Design review: a nanobody against the pentapeptide repeat protein MfpA

A site built from loops and adjoining helix, with aromatic rings lying among charged side chains and backbone polar groups, poses a mixed chemical problem: a binder has to cover the nonpolar surface while compensating any polar groups it takes out of water. The target here is the pentapeptide repeat protein MfpA from Methanocorpusculaceae, and the binder is a nanobody of 116 residues. All structures and binding effects described are predictions from a model, not results of experiments.

Target sequence: MKKPKFDAGQYSLLQECSTAKDFTRWNAWYAVHLKETMYLRSSDAYGAHLEGVDLSYWFLEGADLRFANLRNADLSYSYLKSADLSYANLAGTNLWRAYLSKAVLDGANPDAAVYDGAGKIKRDPAQVARLKAGVSCWNAWYENEISNKPDDTRVYGAYLEEASFMGMDLSGVNLSYAHLEGADLRHVNFFGANLTHAHLEGADMWKADLTGADLRFAELGGANMAGAKKVNTLF

Starting nanobody: EVQLVESGGGLVQPGRSLTLSCAASGFTFSSYPMGWYRQAPGKQRELVAAIHDDRAIYADSVKGRFTISRDNAKNSIYLQMNSLRPEDTALYYCAARPPWSKFKYWGQGTQVTVSS

The two are predicted to dock like this:
């Protein structure tokens, strides 16, 4: 896997809008280019004026956001793992399903953040249809997609948020790094499935069969696993 | 070019107060995070207090005793230091860090000595 690349053009536009304290251009551009920017990270947003900016889904792992003004910014689904948000202003910041593992929040105000999921689903209907068409074809496609990604520990998984696979036989499926937040996975057969690093926050896995499944490093906050089979399941 | 000039240091007795000032020029003052750092002999430079927009933060060792403030009209920040202790003895530096930069601009420092 290759490390995420820095995009100097995106960084420059973000800086211009930040200096002007006007994100109209950025938010309009980002709404059109969301999928195209998923691989990029900003490492250097210290003290940035980011009020009202749309940074949803952006890769900010390890980013320096100290003293950033993020009032009313949209950081929903953003990848903030190990980011330094010390002294940042998070009042009204939308952190719906943001990935904040190991983020540093010293002197910040995360209790003033909001969690608004309206209009935030990133699910790819073509990927949903591909998985529903069969595990063997999915695995062949998905393993090829994963092997061509950067070698950074952040990996772009499938976008399957809030999709329903209820009752399906997904035995042996590779859903490593997949975005399954809020997915309906009730009664799914996950026998021997690879769910390592999967994003399963709020997913409903009621009575799913997780026998032999690998969930190491999966994000399971708020997931429903009641009645699930967990024989030889890795956590 | 960015210039930061500290003033207001001196020799004081424990329990007394000082106000440090830092006059800034060469940048858009209101847009920069600014702060006070200190370096005691033989120690690493450490953050004392910082201010950006309306947020002020303090090192744990000075909370409740020190107050940072900012006057954008005068391009200045201040550090009101109350209830001074011998361990507050240090060279106090004003710093400004541009948004989007890893680089800090430093003043020359002003000495604060707390001794009976």
């Amino acid at each position: 896997m290759k490390k995420p690349k820095f995009d100097a053009g995106q960084y420059s536009l973000l800086q211009e809008c930040s200096t002007a304290k006007d994100f109209t251009r950025w938010n309009a551009w980002y709404a059109v280019h969301l999928k195209e920017t998923m691989y990029l990270r900003s490492s250097d947003a210290y003290g940035a004026h980011l009020e009202g900016v749309d940074l949803s889904y952006w890769f900010l792992e390890g980013a320096d956001l100290r003293f950033a003004n993020l009032r009313n910014a949209d950081l929903s689904y953003s990848y903030l793992k190990s980011a330094d948000l010390s002294y940042a202003n998070l009042a009204g910041t939308n952190l719906w399903r943001a990935y904040l593992s190991k983020a540093v929040l010293d002197g910040a105000n995360p209790d003033a953040a909001v969690y608004d999921g309206a209009g935030k689903i990133k699910r790819d209907p073509a990927q949903v249809a591909r998985l529903k068409a069969g595990v063997s074809c999915w695995n062949a496609w998905y393993e090829n997609e994963i092997s061509n990604k950067p070698d950074d520990t952040r990996v772009y998984g499938a976008y399957l948020e809030e999709a329903s696979f209820m009752g399906m036989d997904l035995s042996g499926v590779n859903l490593s790094y997949a975005h399954l937040e809020g997915a309906d996975l009730r009664h799914v057969n996950f026998f021997g499935a690879n769910l390592t690093h999967a994003h399963l926050e709020g997913a409903d896995m009621w009575k799913a069969d997780l026998t032999g499944a690998d969930l190491r490093f999966a994000e399971l906050g708020g997931a429903n696993m009641a009645g699930a089979k967990k024989v030889n399941t890795l956590f | 070019e960015v210039q930061l000039v500290e003033s207001g240091g001196g020799l004081v007795q424990p329990g007394r107060s000082l106000t440090l000032s830092c006059a800034a020029s060469g940048f858009t003052f209101s847009s920069y995070p600014m702060g006070w750092y200190r370096q005691a002999p033989g120690k690493q430079r450490e953050l004392v207090a910082a201010i950006h927009d309306d947020r002020a933060i303090y090192a744990d060792s000075v909370k409740g005793r020190f107050t940072i403030s900012r006057d954008n009209a005068k391009n200045s920040i201040y550090l009101q230091m109350n209830s001074l202790r011998p361990e507050d003895t240090a060279l106090y530096y004003c710093a400004a860090r541009p948004p989007w930069s890893k680089f800090k601009y430093w003043g020359q420092g002003t000495q604060v000595t707390v001794s009976s």

Numbering is sequential along each chain and follows no antibody scheme. Each round edits the reference, meaning the best nanobody so far.

Round 1 edits CDR3, with P to Y at position 99 and W to T at position 100, and ranks worse than the starting design. Neither molecule can be placed reliably on the target, so contacts cannot explain the difference.

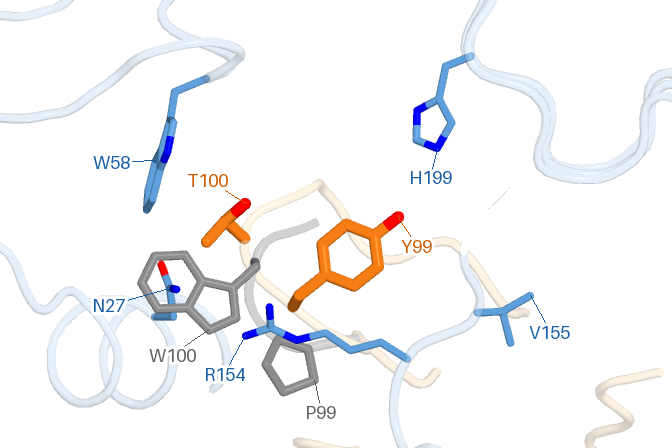
P to Y at position 99 and W to T at position 100 near target W58, R154 and H199, with the old binder laid onto the new pose, old side chains gray, new ones orange and target residues blue. In every panel, a dashed line is a polar contact in that particular model; the text counts only contacts that most of the models share.

Round 2 makes S to Q at position 31 and P to S at position 33 in CDR1, with A to V at position 50 and D to Y at position 53 in CDR2. The set is computed to be unfavorable. The binding geometry remains unresolved and offers no structural reason.

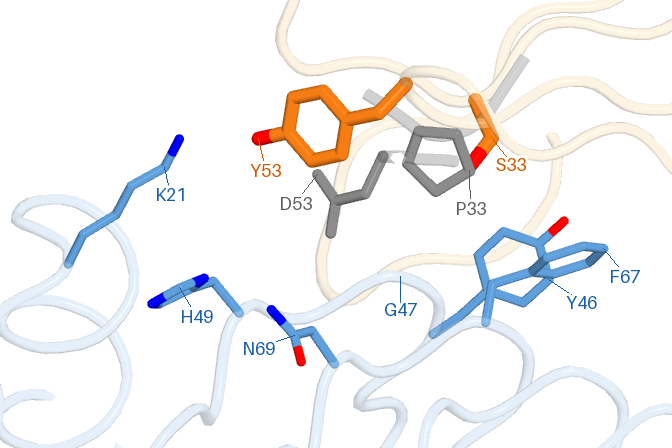
P to S at position 33 and D to Y at position 53, with target Y46, H49, F67 and N69.

Round 3 combines P to M at position 33 with three CDR3 edits: R to I at position 97, S to A at position 101 and K to I at position 102. Predicted affinity decreases, again without a trustworthy pose. The starting design remains the reference.

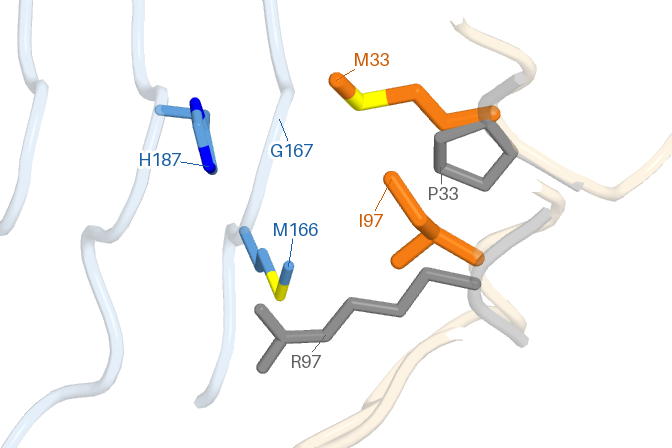
R to I at position 97 and P to M at position 33 near target M166, G167 and H187, with the old binder laid onto the new pose.

Round 4 makes R to F at position 55 and I to Y at position 57, both in CDR2, and ranks better. A defined interface appears, with binder F55 resting on target A88, N89 and N109, and binder Y57 on target Y87 and G107. Flat rings plausibly suit this patch because they can lie against small residues, amides and another ring, although the two edits cannot be judged separately. Both are carried forward.

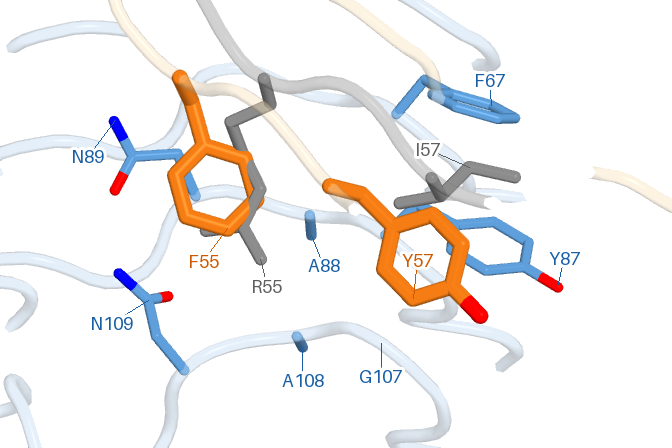
R to F at position 55 and I to Y at position 57, with target Y87, A88, N89, G107 and N109.

Round 5 makes H to N at position 52 in CDR2, plus R to L at position 97, P to R at position 98 and F to G at position 103 in CDR3. Predicted affinity increases, and this becomes the reference. The hydrogen bond from position 52 moves from the backbone of target G47 to that of F67. In the old design, binder R97 touches target Y46 and forms a salt bridge with D64, but sits near the like charge of R66. Leucine gives up both charge interactions and lies against target Y46 and F67, which may be a better match for these rings.

Positions 98 and 103 only graze target Y46. Elsewhere, binder S30, L47 and K102 gain contacts with target K21, F67 and Y46, respectively, while binder S31 and W100 lose hydrogen bonds to target H49 and S18. The gain cannot be assigned to any one edit.

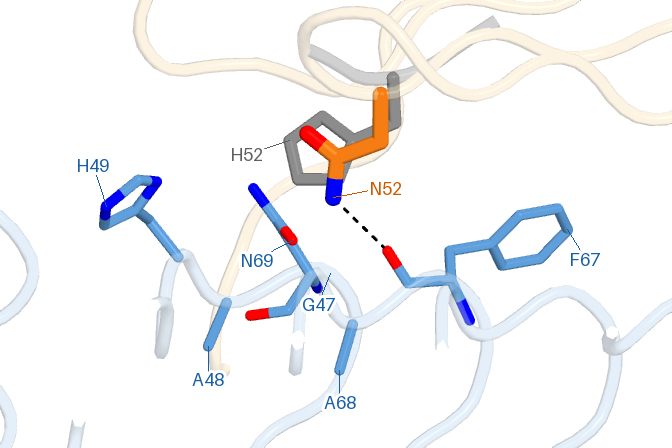
H to N at position 52, with target G47, H49, F67 and N69.

Round 6 makes Y to P at position 57, R to K at position 98, W to Y at position 100 and K to I at position 102. It is predicted to be severely damaging, and the complex loses its defined arrangement. In the reference, binder W100 nestles between target helix residues Y11, L14, Q15 and S18 and loop residues D44, A45 and A48, with a backbone hydrogen bond to Y46. Binder K102 forms salt bridges with target D44 and D64. Shrinking the tryptophan, removing that charge and losing the ring at position 57 could each contribute.

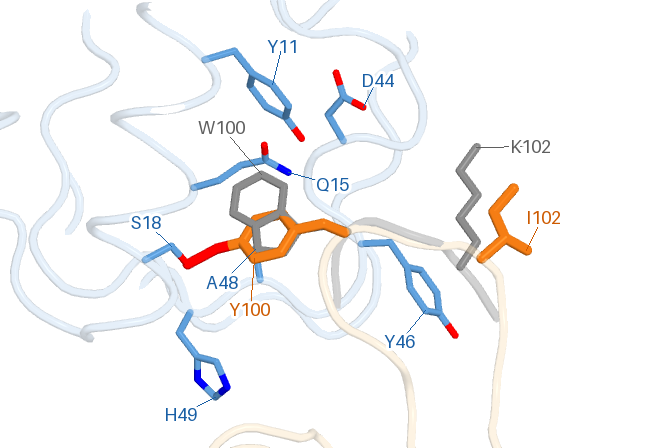
W to Y at position 100 and K to I at position 102, with target Y11, Q15, S18, D44 and Y46.

Round 7 makes A to L at position 56 in CDR2, with L to I at position 97 and K to P at position 104 in CDR3. The combination is computed to be favorable and is carried forward. Local contacts do not explain why: position 56 still has no lasting contact, isoleucine covers target Y46 and F67 as leucine does, and position 104 still only brushes Y46. Binder W100 regains its hydrogen bond to target S18, while binder S30 lets go of target K21, and binder P33 and A50 draw back from target F67. A subtle reseating of CDR3, perhaps through the more restrictive isoleucine and proline, is one possible reading.

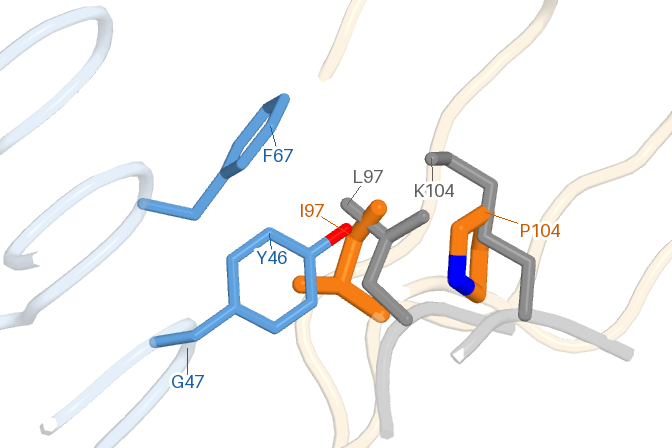
L to I at position 97 and K to P at position 104, with target Y46, G47 and F67.

Round 8 makes Y to F at position 57, P to W at position 99 and P to L at position 104, and ranks far worse. Phenylalanine keeps the tyrosine's partners, and position 104 stays marginal. Where binder P99 rests on target G47, tryptophan hydrogen bonds to that backbone and reaches target S18, T19 and H49. These added contacts do not account for the decline. Removing two prolines may loosen CDR3, or the bulky ring may strain it.

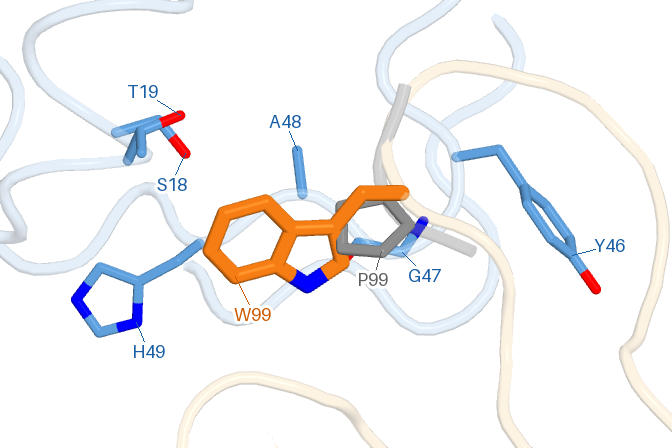
P to W at position 99, with target S18, T19, G47 and H49.

Round 9 makes P to Y at position 33, N to Y at position 52 and W to I at position 100. Predicted affinity decreases sharply, and no reliable placement survives. Isoleucine can neither fill the tryptophan's space nor hydrogen bond to target S18 through its side chain. The new tyrosines may also crowd target F67, whose backbone is bonded to binder N52 in the reference.

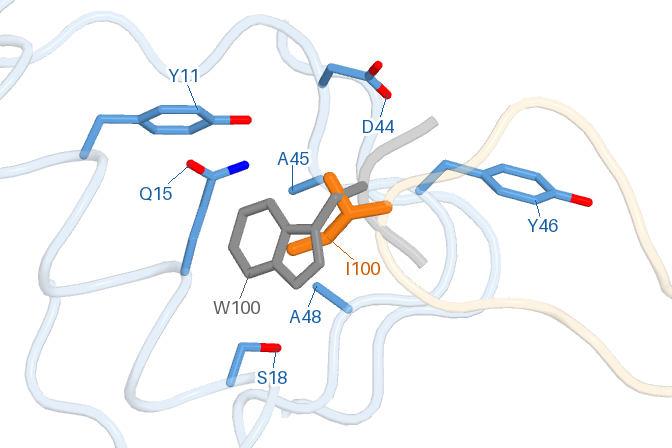
W to I at position 100, with target Y11, Q15, S18, D44 and A48.

Round 10 makes F to I at position 55, Y to T at position 57, S to T at position 101 and P to G at position 104. The result is computed to be strongly unfavorable. Position 55 retains only target N89 and position 57 only target Y87, while the other edited sites have little contact before or after. Reduced coverage by CDR2 is a likely cause, though glycine could also make CDR3 too flexible.

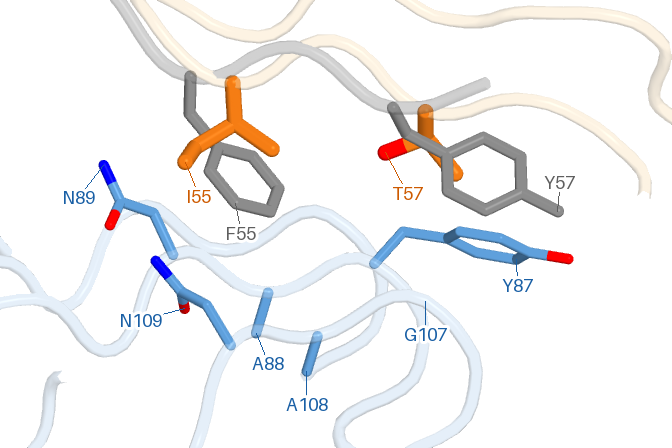
F to I at position 55 and Y to T at position 57, with target Y87, A88, N89, G107 and N109.

Round 11, with S to G at position 31 and N to R at position 52, ranks worse. Glycine loses only a faint touch on target K21. Arginine keeps the bond to the backbone of target F67, adds one to G47 and leans on N69. However, binder D53 loses its hydrogen bond to target N69, binder D54 its salt bridge to target R71, and binder W100 its contact with target D44. The longer side chain seems to gain at its neighbors' expense.

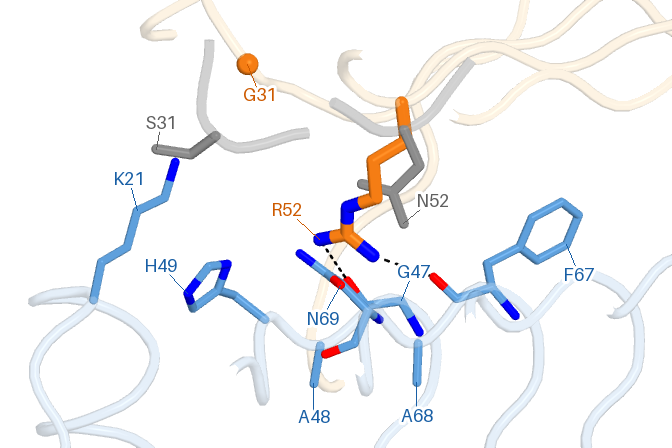
N to R at position 52 and S to G at position 31, with target K21, G47, F67 and N69.

Round 12 makes I to P at position 97, R to P at position 98, G to F at position 103 and P to E at position 104. This is predicted to be very damaging. Position 97 keeps its aromatic partners and the glutamate gains a hydrogen bond to target Y46, but binder D53 and F55 lose their contacts with target N69 and A88, respectively. Consecutive prolines at positions 97 to 99 may reshape CDR3 enough to disturb the seating of CDR2.

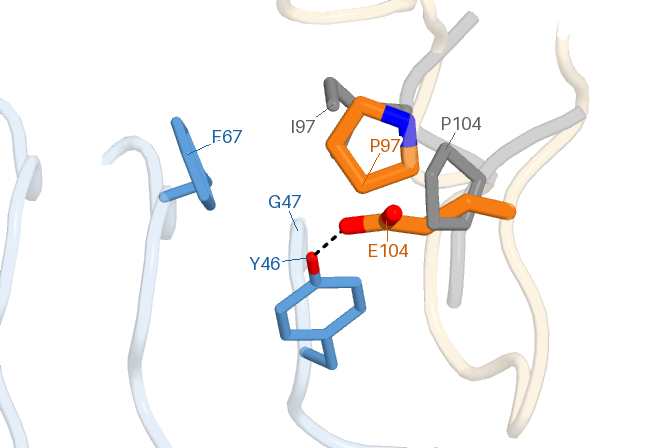
I to P at position 97 and P to E at position 104, with target Y46, G47 and F67.

Round 13 makes D to W at position 54, I to L at position 97 and S to L at position 101. It ranks far worse, and its pose becomes uncertain. Leucine at position 97 is compatible with a defined interface in round 5, and binder S101 hardly meets the target. Suspicion therefore falls on position 54 in CDR2, where a large neutral ring replaces the charge paired with target R71.

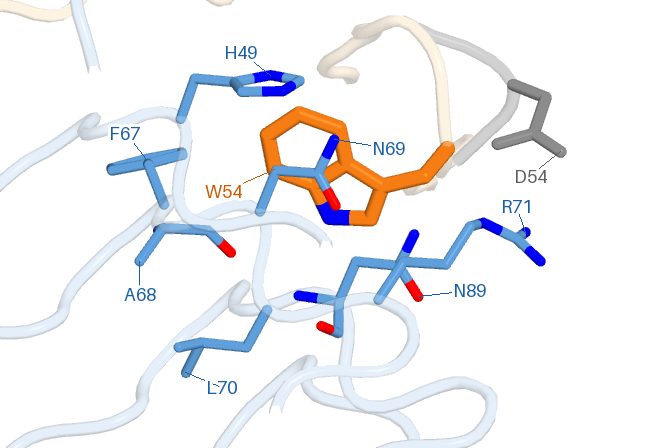
D to W at position 54 near target N69, R71 and N89, with the variant laid onto the earlier design's pose.

Round 14 makes K to P at position 102 and G to F at position 103. The pair is predicted to be tolerated, with no real gain, so the reference stays. Position 102 trades a salt bridge to target D44 for contact with Y46, and position 103 loses its slight touch on that ring. The salt bridge thus appears replaceable, and phenylalanine at position 103 is unlikely to explain round 12 by itself.

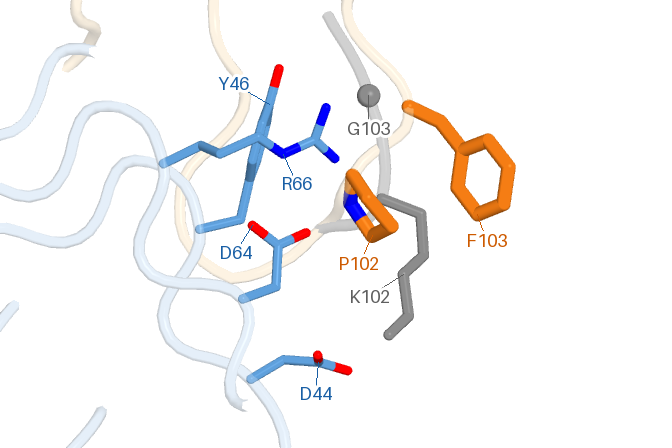
K to P at position 102 and G to F at position 103, with target D44, Y46, D64 and R66.

Round 15 makes S to G at position 31 and S to L at position 101. Predicted affinity is essentially unchanged, and neither edit is kept. Glycine drops a glancing contact with target K21, and leucine skims target Y46 just as serine does. This tolerance points to the arginine at position 52 as the problem in round 11, and strengthens the case against tryptophan at position 54 in round 13.

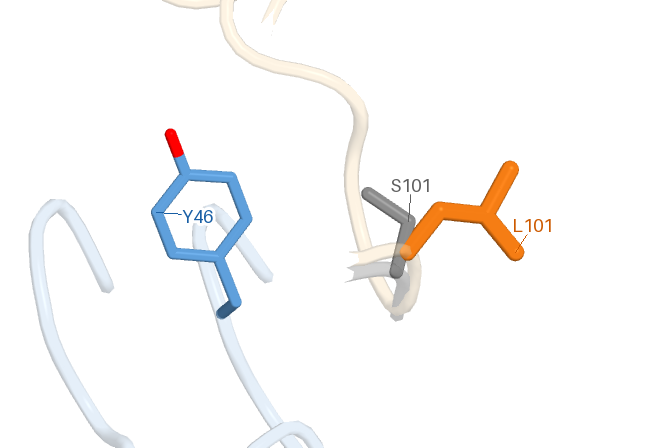
S to L at position 101, with target Y46.

The best design overall is the reference from round 7, which accumulates the edits of rounds 4, 5 and 7. It differs from the start in having N52, F55, L56, Y57, I97, R98, G103 and P104. It ranks far better than the starting nanobody, although its interface is predicted with only moderate confidence.

Final nanobody: EVQLVESGGGLVQPGRSLTLSCAASGFTFSSYPMGWYRQAPGKQRELVAAINDDFLYYADSVKGRFTISRDNAKNSIYLQMNSLRPEDTALYYCAAIRPWSKGPYWGQGTQVTVSS

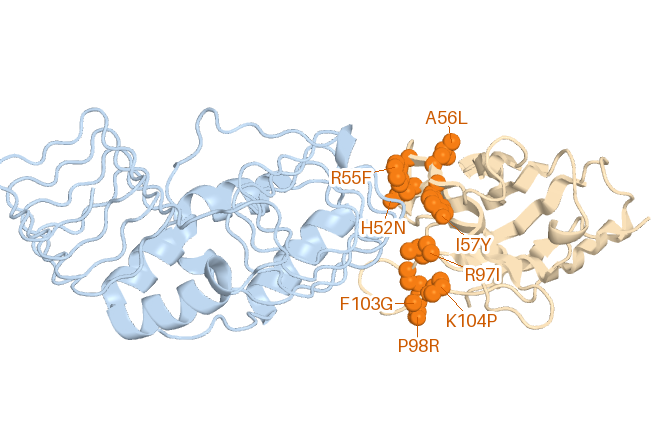
The whole final complex, with the target pale blue, the binder pale orange and side chains that differ from the start as orange spheres.

The predictions favor a binder that engages this target through both CDR3 and CDR2. In CDR3, they favor tryptophan at position 100, lodged between the target's helix and loop and hydrogen bonded to S18, with a compact proline at position 99 against target G47. An aliphatic side chain at position 97 suits target Y46 and F67, and the binder's framework L47 extends that cover across F67 and Y87. In CDR2, they favor aromatic rings at positions 55 and 57 over the target patch around Y87 and N89. Short polar side chains complete the interface, with binder N52 bonding to the backbone of target F67, binder D53 to target N69, and binder D54 pairing with target R71.

Binder positions 31 and 101 to 103 appear permissive for the substitutions tried. The predictions argue against smaller residues at position 100, bulky ones at positions 52, 54 or 99, loss of the CDR2 rings, and a run of prolines from positions 97 to 99. Every variant that replaces binder Y57 or P104 also ranks far worse, even with phenylalanine at position 57. Because all these edits come in groups, each preference for a single position remains an inference.